Reading an antibody interface, one mutation at a time

The target is a Peptidase S24/S26A/S26B/S26C domain-containing protein from unclassified Gammaproteobacteria.

Target sequence: MLNLFQVSGVSMMPSYKPRQYVLSFASRNIKKDDVIVFKDSKNEKFIKRVSWVNNEKFKVQSDNKNYPSVILGKVLETKDIIGKVIFKF

Starting antibody Fv, with VH and VL each numbered sequentially from 1: VH: EVQLVQSGAEVKKPGASVKVSCKASGYNFTNLYIHWVRQAPGQGLEWMGRIRPEDGETNYAQKFQGRVTMTRDTSISTAYMELSRLRSDDTAVYYCARGIGDYWGQGTLVTVSS VL: QSVLTQPPSVSEAPRQRVTISCSGSSSKFDKANVHWYQQLPGKAPKLLIYYDEFRHAGVSDRFSGSKSGTSASLAISGLQSEDEADYYCAAHSFSLGTTVFGGGTKLTVL

Modelled complex:
Amino acid sequence: MLNLFQVSGVSMMPSYKPRQYVLSFASRNIKKDDVIVFKDSKNEKFIKRVSWVNNEKFKVQSDNKNYPSVILGKVLETKDIIGKVIFKF
Amino acid sequence: EVQLVQSGAEVKKPGASVKVSCKASGYNFTNLYIHWVRQAPGQGLEWMGRIRPEDGETNYAQKFQGRVTMTRDTSISTAYMELSRLRSDDTAVYYCARGIGDYWGQGTLVTVSS
Amino acid sequence: QSVLTQPPSVSEAPRQRVTISCSGSSSKFDKANVHWYQQLPGKAPKLLIYYDEFRHAGVSDRFSGSKSGTSASLAISGLQSEDEADYYCAAHSFSLGTTVFGGGTKLTVL
């Protein structure tokens, strides 16, 4: 299943810019350096790069090292992954 | 609470070096660049360079290339800026800032006088 | 060698709107991202606007930023006496890994 999202923030710059669109493929089979879309407990959506994976847990990083994000370093669960980014425009 | 705390004011003679420290707390120190910015009395802000604390990679403003060295010690979440061959026009307040500058250190006055 | 130009000073009456410009002399300004900072006397700078248009948390919606290919602007509406400060733009280049500050603008509210 494919999903379309619009980038709203700056945390993935320069790779992904605000107002760009990304196309994701629904998959929870992720590896380090995949770019993914996932949700938190408030159903808020995030685009980030996978930094670490172990079984059903993962961590993420932002491509923009100037922009702070509290989600970095937290252990996240693969059940919250919406998909892997496969295209941007 | 995010905090950047800098070392105290210094008085130096021309030709000396100064090393200013910036201790970070309240976040993961390796997640964000540390930038160094100075401000001479009555003057504007001047970017000196930045360091990536994760691996120590640096990028300096051309004006300071060859005189500035930026380092860090991740074990104590501290960044350092050393400026060598000081001259009187290096008298300034030196700031550290994380990332886009959502938090700044309090500033360190360095006075260079003969 | 990039130069960012800001007016040295601007002034405007209370409750009015003021715009502070920031322009680059380099063709690479179009690809740079602009941040805006407020500095009160004797204080460290405070982030207002990042990446051209995004307002930092806790900053009043009276502050807004915009950028076109040749210049960027900080607008302040509903001017208050506590808005008197120095304002700096900064341009960041991801490709060069560098930041350049503008010369600063002193805002007077009269």

All structures and binding effects described here come from computer modelling and a model's interface score; none has been measured.

Q: The starting design is the first baseline. In CDR-L3 of VL, F94→Y adds a hydroxyl group to an aromatic ring. What does it do to binding?

A: The mutation is expected to reduce affinity, so the baseline stays as it is. VL F94 packs against M13, P14 and N64 of the target. The model finds no reliable placement for Y94, so its new contacts cannot be read. A likely reason for the loss is that the added polar group suits the mostly nonpolar surface of M13 and P14 less well than a plain ring.

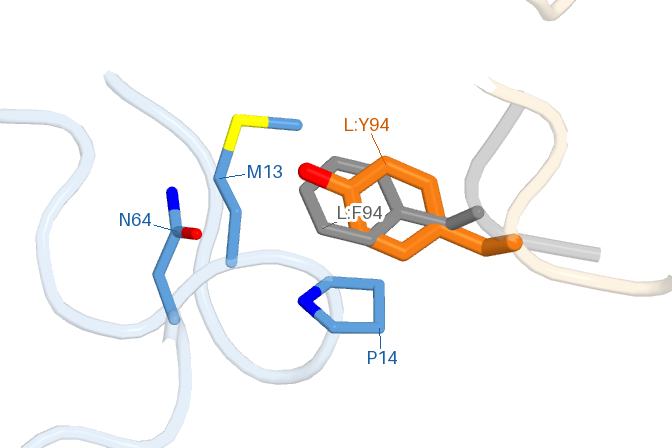
VL F94→Y with target residues M13, P14 and N64; the old side chain is gray, the new one orange and the target blue. In every panel, a dashed line is a polar contact in that particular model; some don't hold up in repeat predictions, and the text doesn't count them.

Q: Two mutations are made together, L32→F in CDR-H1 of VH and F94→R in CDR-L3 of VL. How does the pair fare?

A: Predicted affinity is much lower, and the baseline is kept. VH L32 sits against target N66, Y67 and P68, while VL F94 covers M13, P14 and N64. Neither replacement is placed with confidence. Arginine puts a charge where an aromatic ring met largely nonpolar surface, which probably hurts, but the pair does not show how much of the loss belongs to F32.

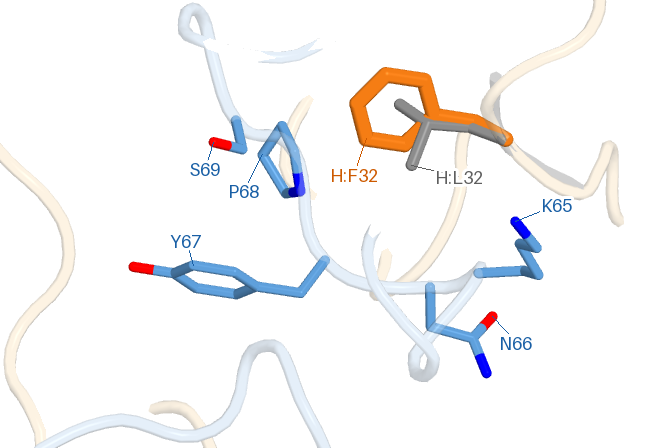
VH L32→F, laid onto the earlier design's pose, with target residues K65, N66, Y67, P68 and S69.

Q: Still on the starting design, VH takes Y33→Q in CDR-H1 plus I100→K in CDR-H3. Better or worse?

A: This variant is inferior by the score and is not carried forward. In the baseline, both residues pack on target N66, and Y33 also covers K65. Each makes a backbone-to-backbone hydrogen bond as well, Y33 with K65 and I100 with N66. The variant's own contacts are too uncertain to interpret. One plausible problem is that K100 brings a positive charge near the target's own lysine, K65, though the loss could equally come from Q33.

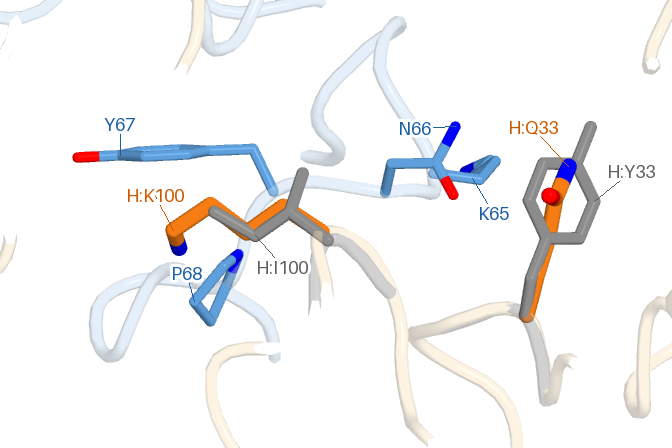
VH Y33→Q and I100→K, laid onto the earlier design's pose, with target residues K65, N66, Y67 and P68.

Q: Next come N31→S in CDR-H1 and R98→Y in CDR-H3, both in VH. What is the effect?

A: A predicted loss, leaving the baseline unchanged. The residues being replaced do little: N31 only grazes target K65 and L72, and R98 just reaches P68. With no trustworthy pose for S31 or Y98, the contacts do not explain the drop, and neither mutation can be singled out.

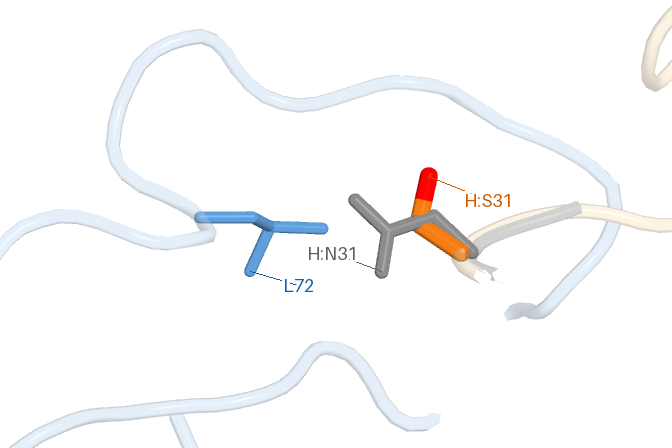
VH N31→S with target residue L72.

Q: I100→N is now tried alone in CDR-H3 of VH. Does swapping a greasy side chain for a polar one matter?

A: Hardly: predicted affinity is about the same, and the baseline is retained. N100 keeps both the backbone-to-backbone hydrogen bond with target N66 and the packing on that residue. In VL, Y50 loses a hydrogen bond to target Y67 and F54 loses its contact with P18, yet the score barely responds. Since N66 is itself polar, it can plausibly accept a polar neighbor as readily as a nonpolar one.

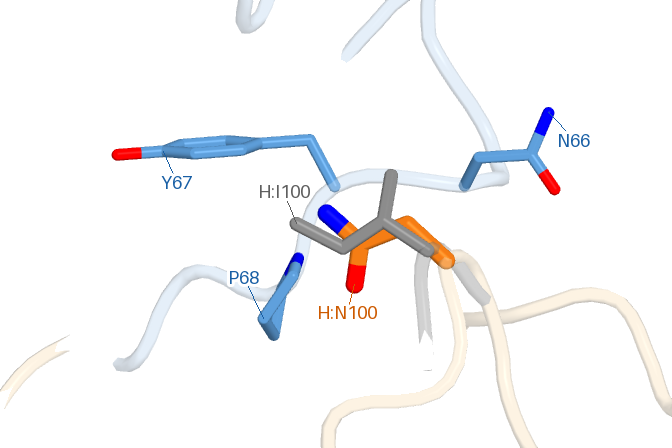
VH I100→N with target residues N66, Y67 and P68.

Q: Position 31 in CDR-H1 of VH returns, this time as N31→Y. What does a large aromatic side chain do here?

A: It is expected to enhance affinity greatly, and this variant becomes the new baseline. Where N31 only brushed target K65 and L72, Y31 packs on L72 and G73. The tyrosine ring probably helps by offering far more nonpolar surface to L72 than the small, polar asparagine could.

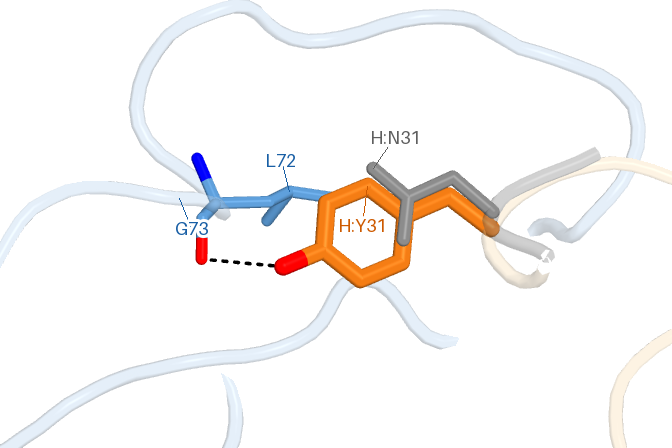
VH N31→Y with target residues L72 and G73.

Q: With VH Y31 now in the baseline, VL receives Y50→Q in the framework plus F94→Y in CDR-L3. What follows?

A: The variant scores far below the baseline, which stands. VL Y50 packs on target V10 and Y67 and hydrogen-bonds to Y67; Q50 holds no lasting contact. Y94 gains a hydrogen bond to N64 but packs only on M13, no longer on P14. Across the interface, VH L32 loses N66 and Y67, and VH I100 loses Y67. Loss of the aromatic ring at position 50 is a likely contributor, though the two mutations are not separated.

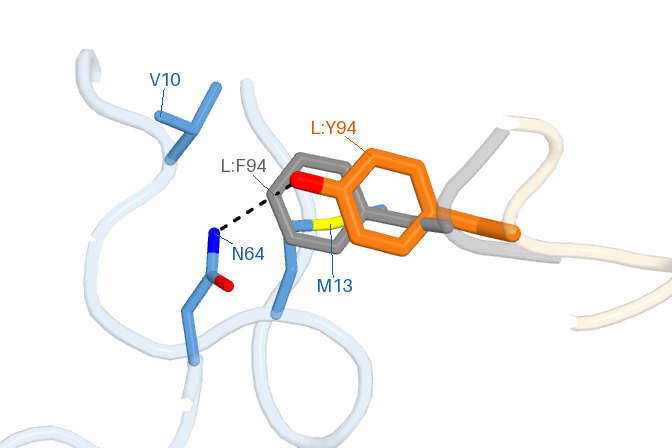
VL F94→Y, with the old binder laid onto the new pose, and target residues V10, M13 and N64.

Q: T30→L, in CDR-H1 of VH, places a nonpolar side chain beside Y31. Does it add anything?

A: No real change is predicted, and the baseline remains in place. Neither T30 nor L30 has a steady contact with the target. A nonpolar side chain can contribute little directly if it has no target surface to cover.

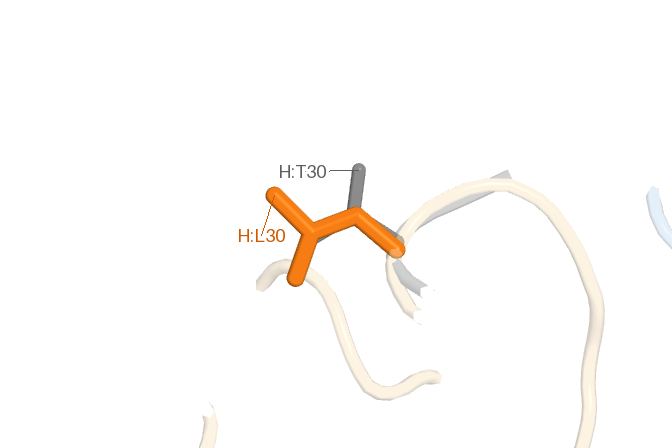
VH T30→L, with no target residue close enough to be drawn.

Q: In CDR-H3 of VH, D102→S removes a negative charge. Is that charge missed?

A: Predicted affinity is lower, so the mutation is dropped. D102 only skims target P68, and S102 has no steady contact at all. Nearby, VH I100 also loses its packing on Y67. These are small changes, and the contacts give no clear reason for the loss; an indirect effect on the CDR-H3 loop is possible but not shown.

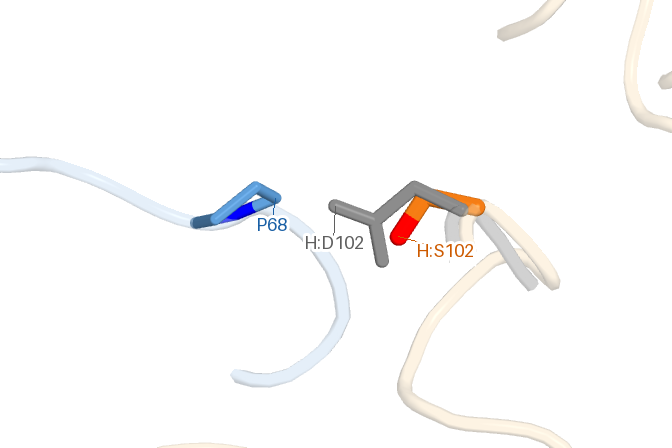
VH D102→S with target residue P68.

Q: Three mutations arrive at once: Y31→E and L32→V in CDR-H1 of VH, plus H92→K in CDR-L3 of VL. How do they do together?

A: A large predicted loss, and the baseline holds. VH E31 keeps L72 but gives up G73. V32 keeps only P68, where L32 also covered N66 and Y67. VL H92 had a hydrogen bond to N66, and K92 makes no steady contact. VH R98 now packs on P68, without rescuing the variant. Less nonpolar surface at 31 and 32 probably weakens the fit, but no single mutation can be blamed.

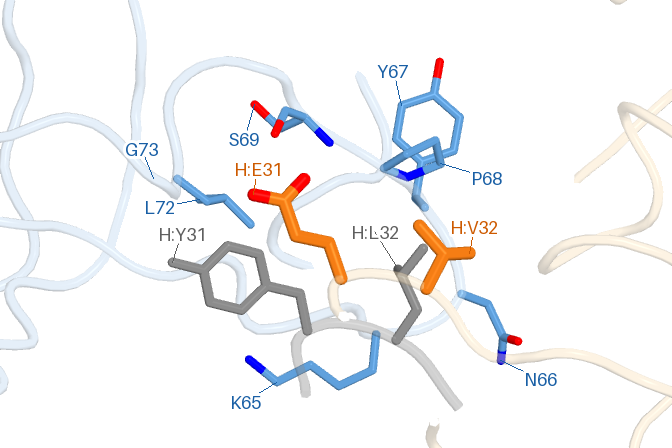
VH L32→V and Y31→E with target residues K65, N66, Y67, P68, S69, L72 and G73.

Q: Now VH gets two acidic residues, Y33→E in CDR-H1 and R52→D in CDR-H2. Does negative charge suit this area?

A: The pair is superior by the score and becomes the new baseline. E33 preserves the contacts of Y33 with target K65 and N66, including the backbone-to-backbone hydrogen bond with K65, and adds a hydrogen bond to N66. R52 had no steady contact, whereas D52 forms a salt bridge with K65, and so now does VH E54. Replacing a positive charge with a negative one near a lysine is a sensible explanation, although E33 and D52 are not tested apart.

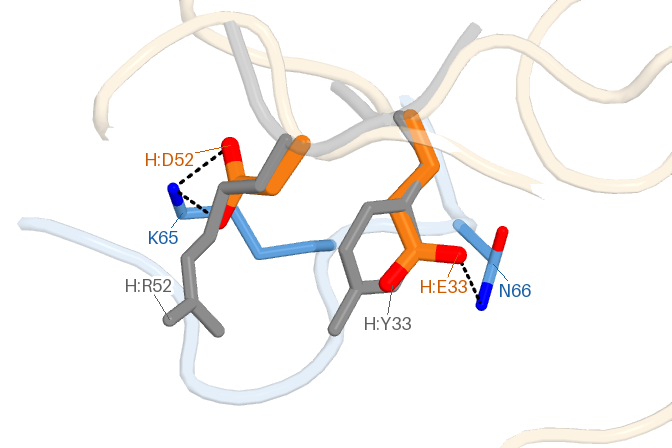
VH Y33→E and R52→D with target residues K65 and N66.

Q: On that baseline, E33→Y restores the original tyrosine in CDR-H1 of VH, I100→D alters CDR-H3, and D30→A alters CDR-L1 of VL. Does the combination help?

A: Yes, it scores above the baseline and replaces it, with D52 still in place. Y33 keeps its packing on target K65 and N66 and its backbone-to-backbone hydrogen bond with K65, but lacks the extra hydrogen bond that E33 had. D100 holds on to N66 while losing Y67. VL residue 30 has no steady contact before or after, and VL Y50 no longer packs on V10. The listed contacts shrink slightly, so they do not account for the gain, and its source among the three mutations stays open.

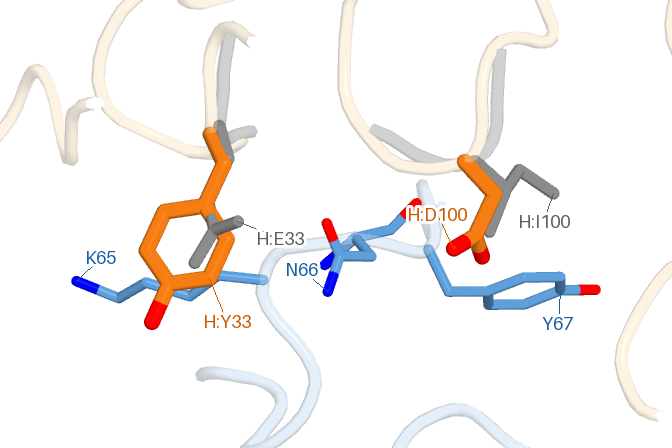
VH E33→Y and I100→D with target residues K65, N66 and Y67.

Q: Aromatic positions are next: Y31→W and Y33→S in CDR-H1 of VH, with Y50→N in the VL framework. What happens?

A: Predicted affinity is much lower, and the baseline survives. W31 packs on target L72 and also on G73, so lost contact at that position is not the obvious culprit. S33 keeps the backbone-to-backbone hydrogen bond with K65 but loses the packing on K65 and N66. VL N50 only brushes Y67, which Y50 had packed against. The pose shifts, and VH D52 no longer packs on K65. Lost aromatic surface at VH 33 and VL 50 is the likelier cause, without proof for either.

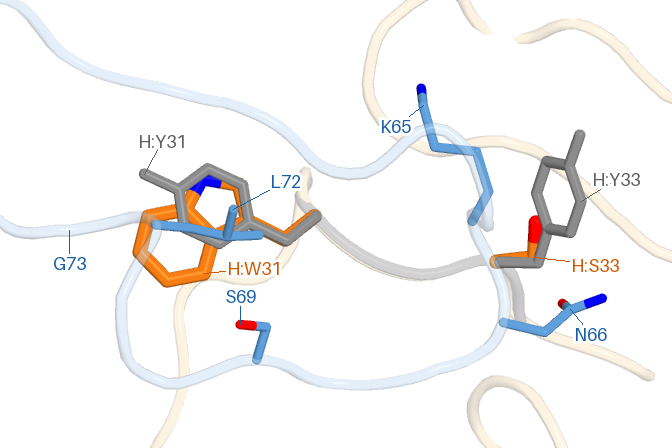
VH Y31→W and Y33→S with target residues K65, N66, S69, L72 and G73.

Q: D52→E in CDR-H2 and G99→R in CDR-H3 of VH are joined with F94→D in CDR-L3 of VL. Gain or loss?

A: A steep predicted loss, so nothing is carried forward. VH D52 packs on target K65 and forms a salt bridge with it, G99 lightly meets K65 and N66, and VL F94 packs on M13, P14 and N64. The model cannot place any of the three replacements dependably. Aspartate at VL 94 swaps a nonpolar ring for a charge, a probable handicap, but the shares of E52 and R99 are unknown.

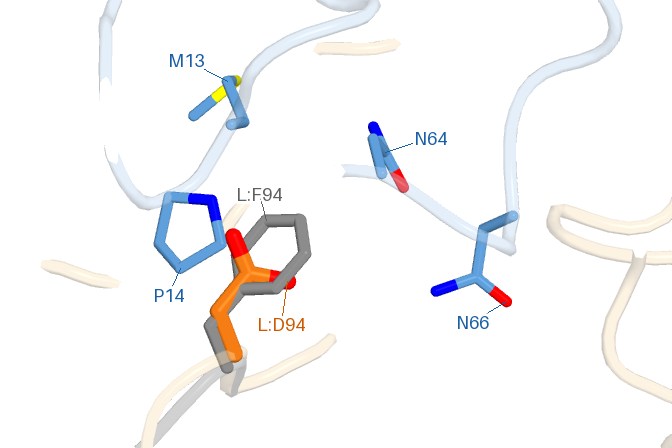
VL F94→D, laid onto the earlier design's pose, with target residues M13, P14, N64 and N66.

Q: G99→N tests that CDR-H3 glycine of VH by itself. Can the position take a modest side chain?

A: Apparently not: the mutation is expected to reduce affinity strongly, and the baseline is unchanged. G99 makes only slight contact with target K65 and N66, and the pose of N99 is unreliable. Glycine has no side chain, so the likely difficulty is that even asparagine is too bulky here.

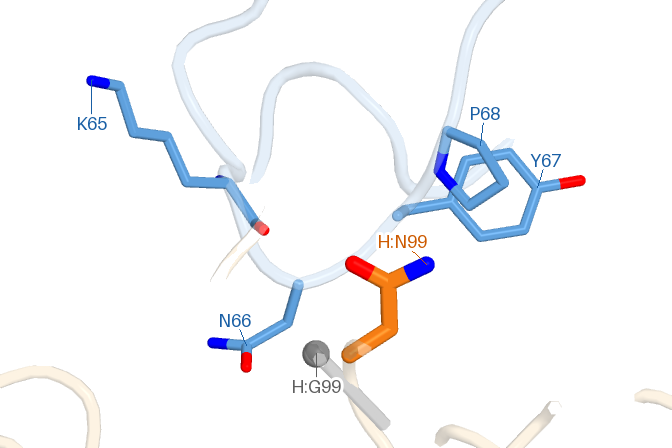
VH G99→N with target residues K65, N66, Y67 and P68.

Q: VL F94→Y is tried once more, alone, now on a baseline carrying VH Y31, D52 and D100 and VL A30. Does the new setting change the answer?

A: It does not; the variant scores far below the baseline, which is kept. Y94 still packs on target M13 and P14 but loses N64, and VL F54 loses its packing on V10 and P18. As before, the added hydroxyl is probably a poor match for this mainly nonpolar patch.

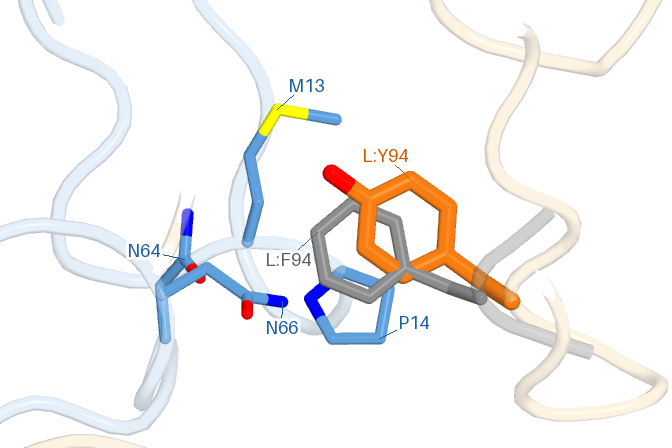
VL F94→Y with target residues M13, P14, N64 and N66.

The best design overall is therefore the baseline from the E33→Y + I100→D + D30→A variant. Compared with the start, it carries N31→Y, R52→D and I100→D in VH and D30→A in VL, and its predicted affinity is far higher.

Final design: VH: EVQLVQSGAEVKKPGASVKVSCKASGYNFTYLYIHWVRQAPGQGLEWMGRIDPEDGETNYAQKFQGRVTMTRDTSISTAYMELSRLRSDDTAVYYCARGDGDYWGQGTLVTVSS VL: QSVLTQPPSVSEAPRQRVTISCSGSSSKFAKANVHWYQQLPGKAPKLLIYYDEFRHAGVSDRFSGSKSGTSASLAISGLQSEDEADYYCAAHSFSLGTTVFGGGTKLTVL

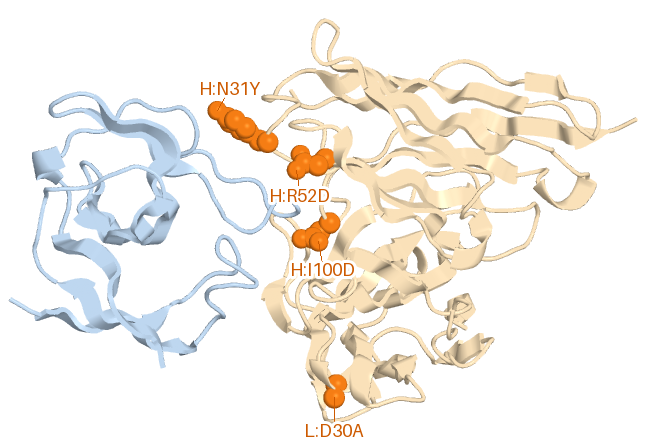
The whole final complex, with the target in pale blue, the binder in pale orange and the side chains that differ from the start as orange spheres.

What does this target want from a binder? The predictions favor a nonpolar, aromatic footing on the VL side. F94 should stay phenylalanine: tyrosine loses both times it is tested alone, and arginine and aspartate appear only in variants that fare badly. Y50 is best left aromatic, since glutamine and asparagine both accompany large losses, though always with other mutations. Y51 and F54, which pack around target V10, M13 and P18, and E53, which pairs with R19, are worth keeping as contacts, but they are never mutated here.

On the VH side, a large aromatic residue at 31 is favored to cover target L72; tyrosine brings a large gain on its own. L32 looks worth keeping against N66, Y67 and P68, with the caution that its replacements are never tested alone. At 33, tyrosine and glutamate both occur in improved designs, while glutamine and serine occur in poorer ones.

Around target K65, the predictions favor negative charge, with D52 and E54 forming salt bridges. Position 100 tolerates asparagine and accepts aspartate in the best design, whereas lysine appears in a losing pair. G99 should remain glycine, and D102 is better kept even though its contacts do not show why.

The things to avoid, then, are polar or charged replacements at VL F94, side chains at VH 99, and added positive charge near K65, this last advice being an inference from combined mutations.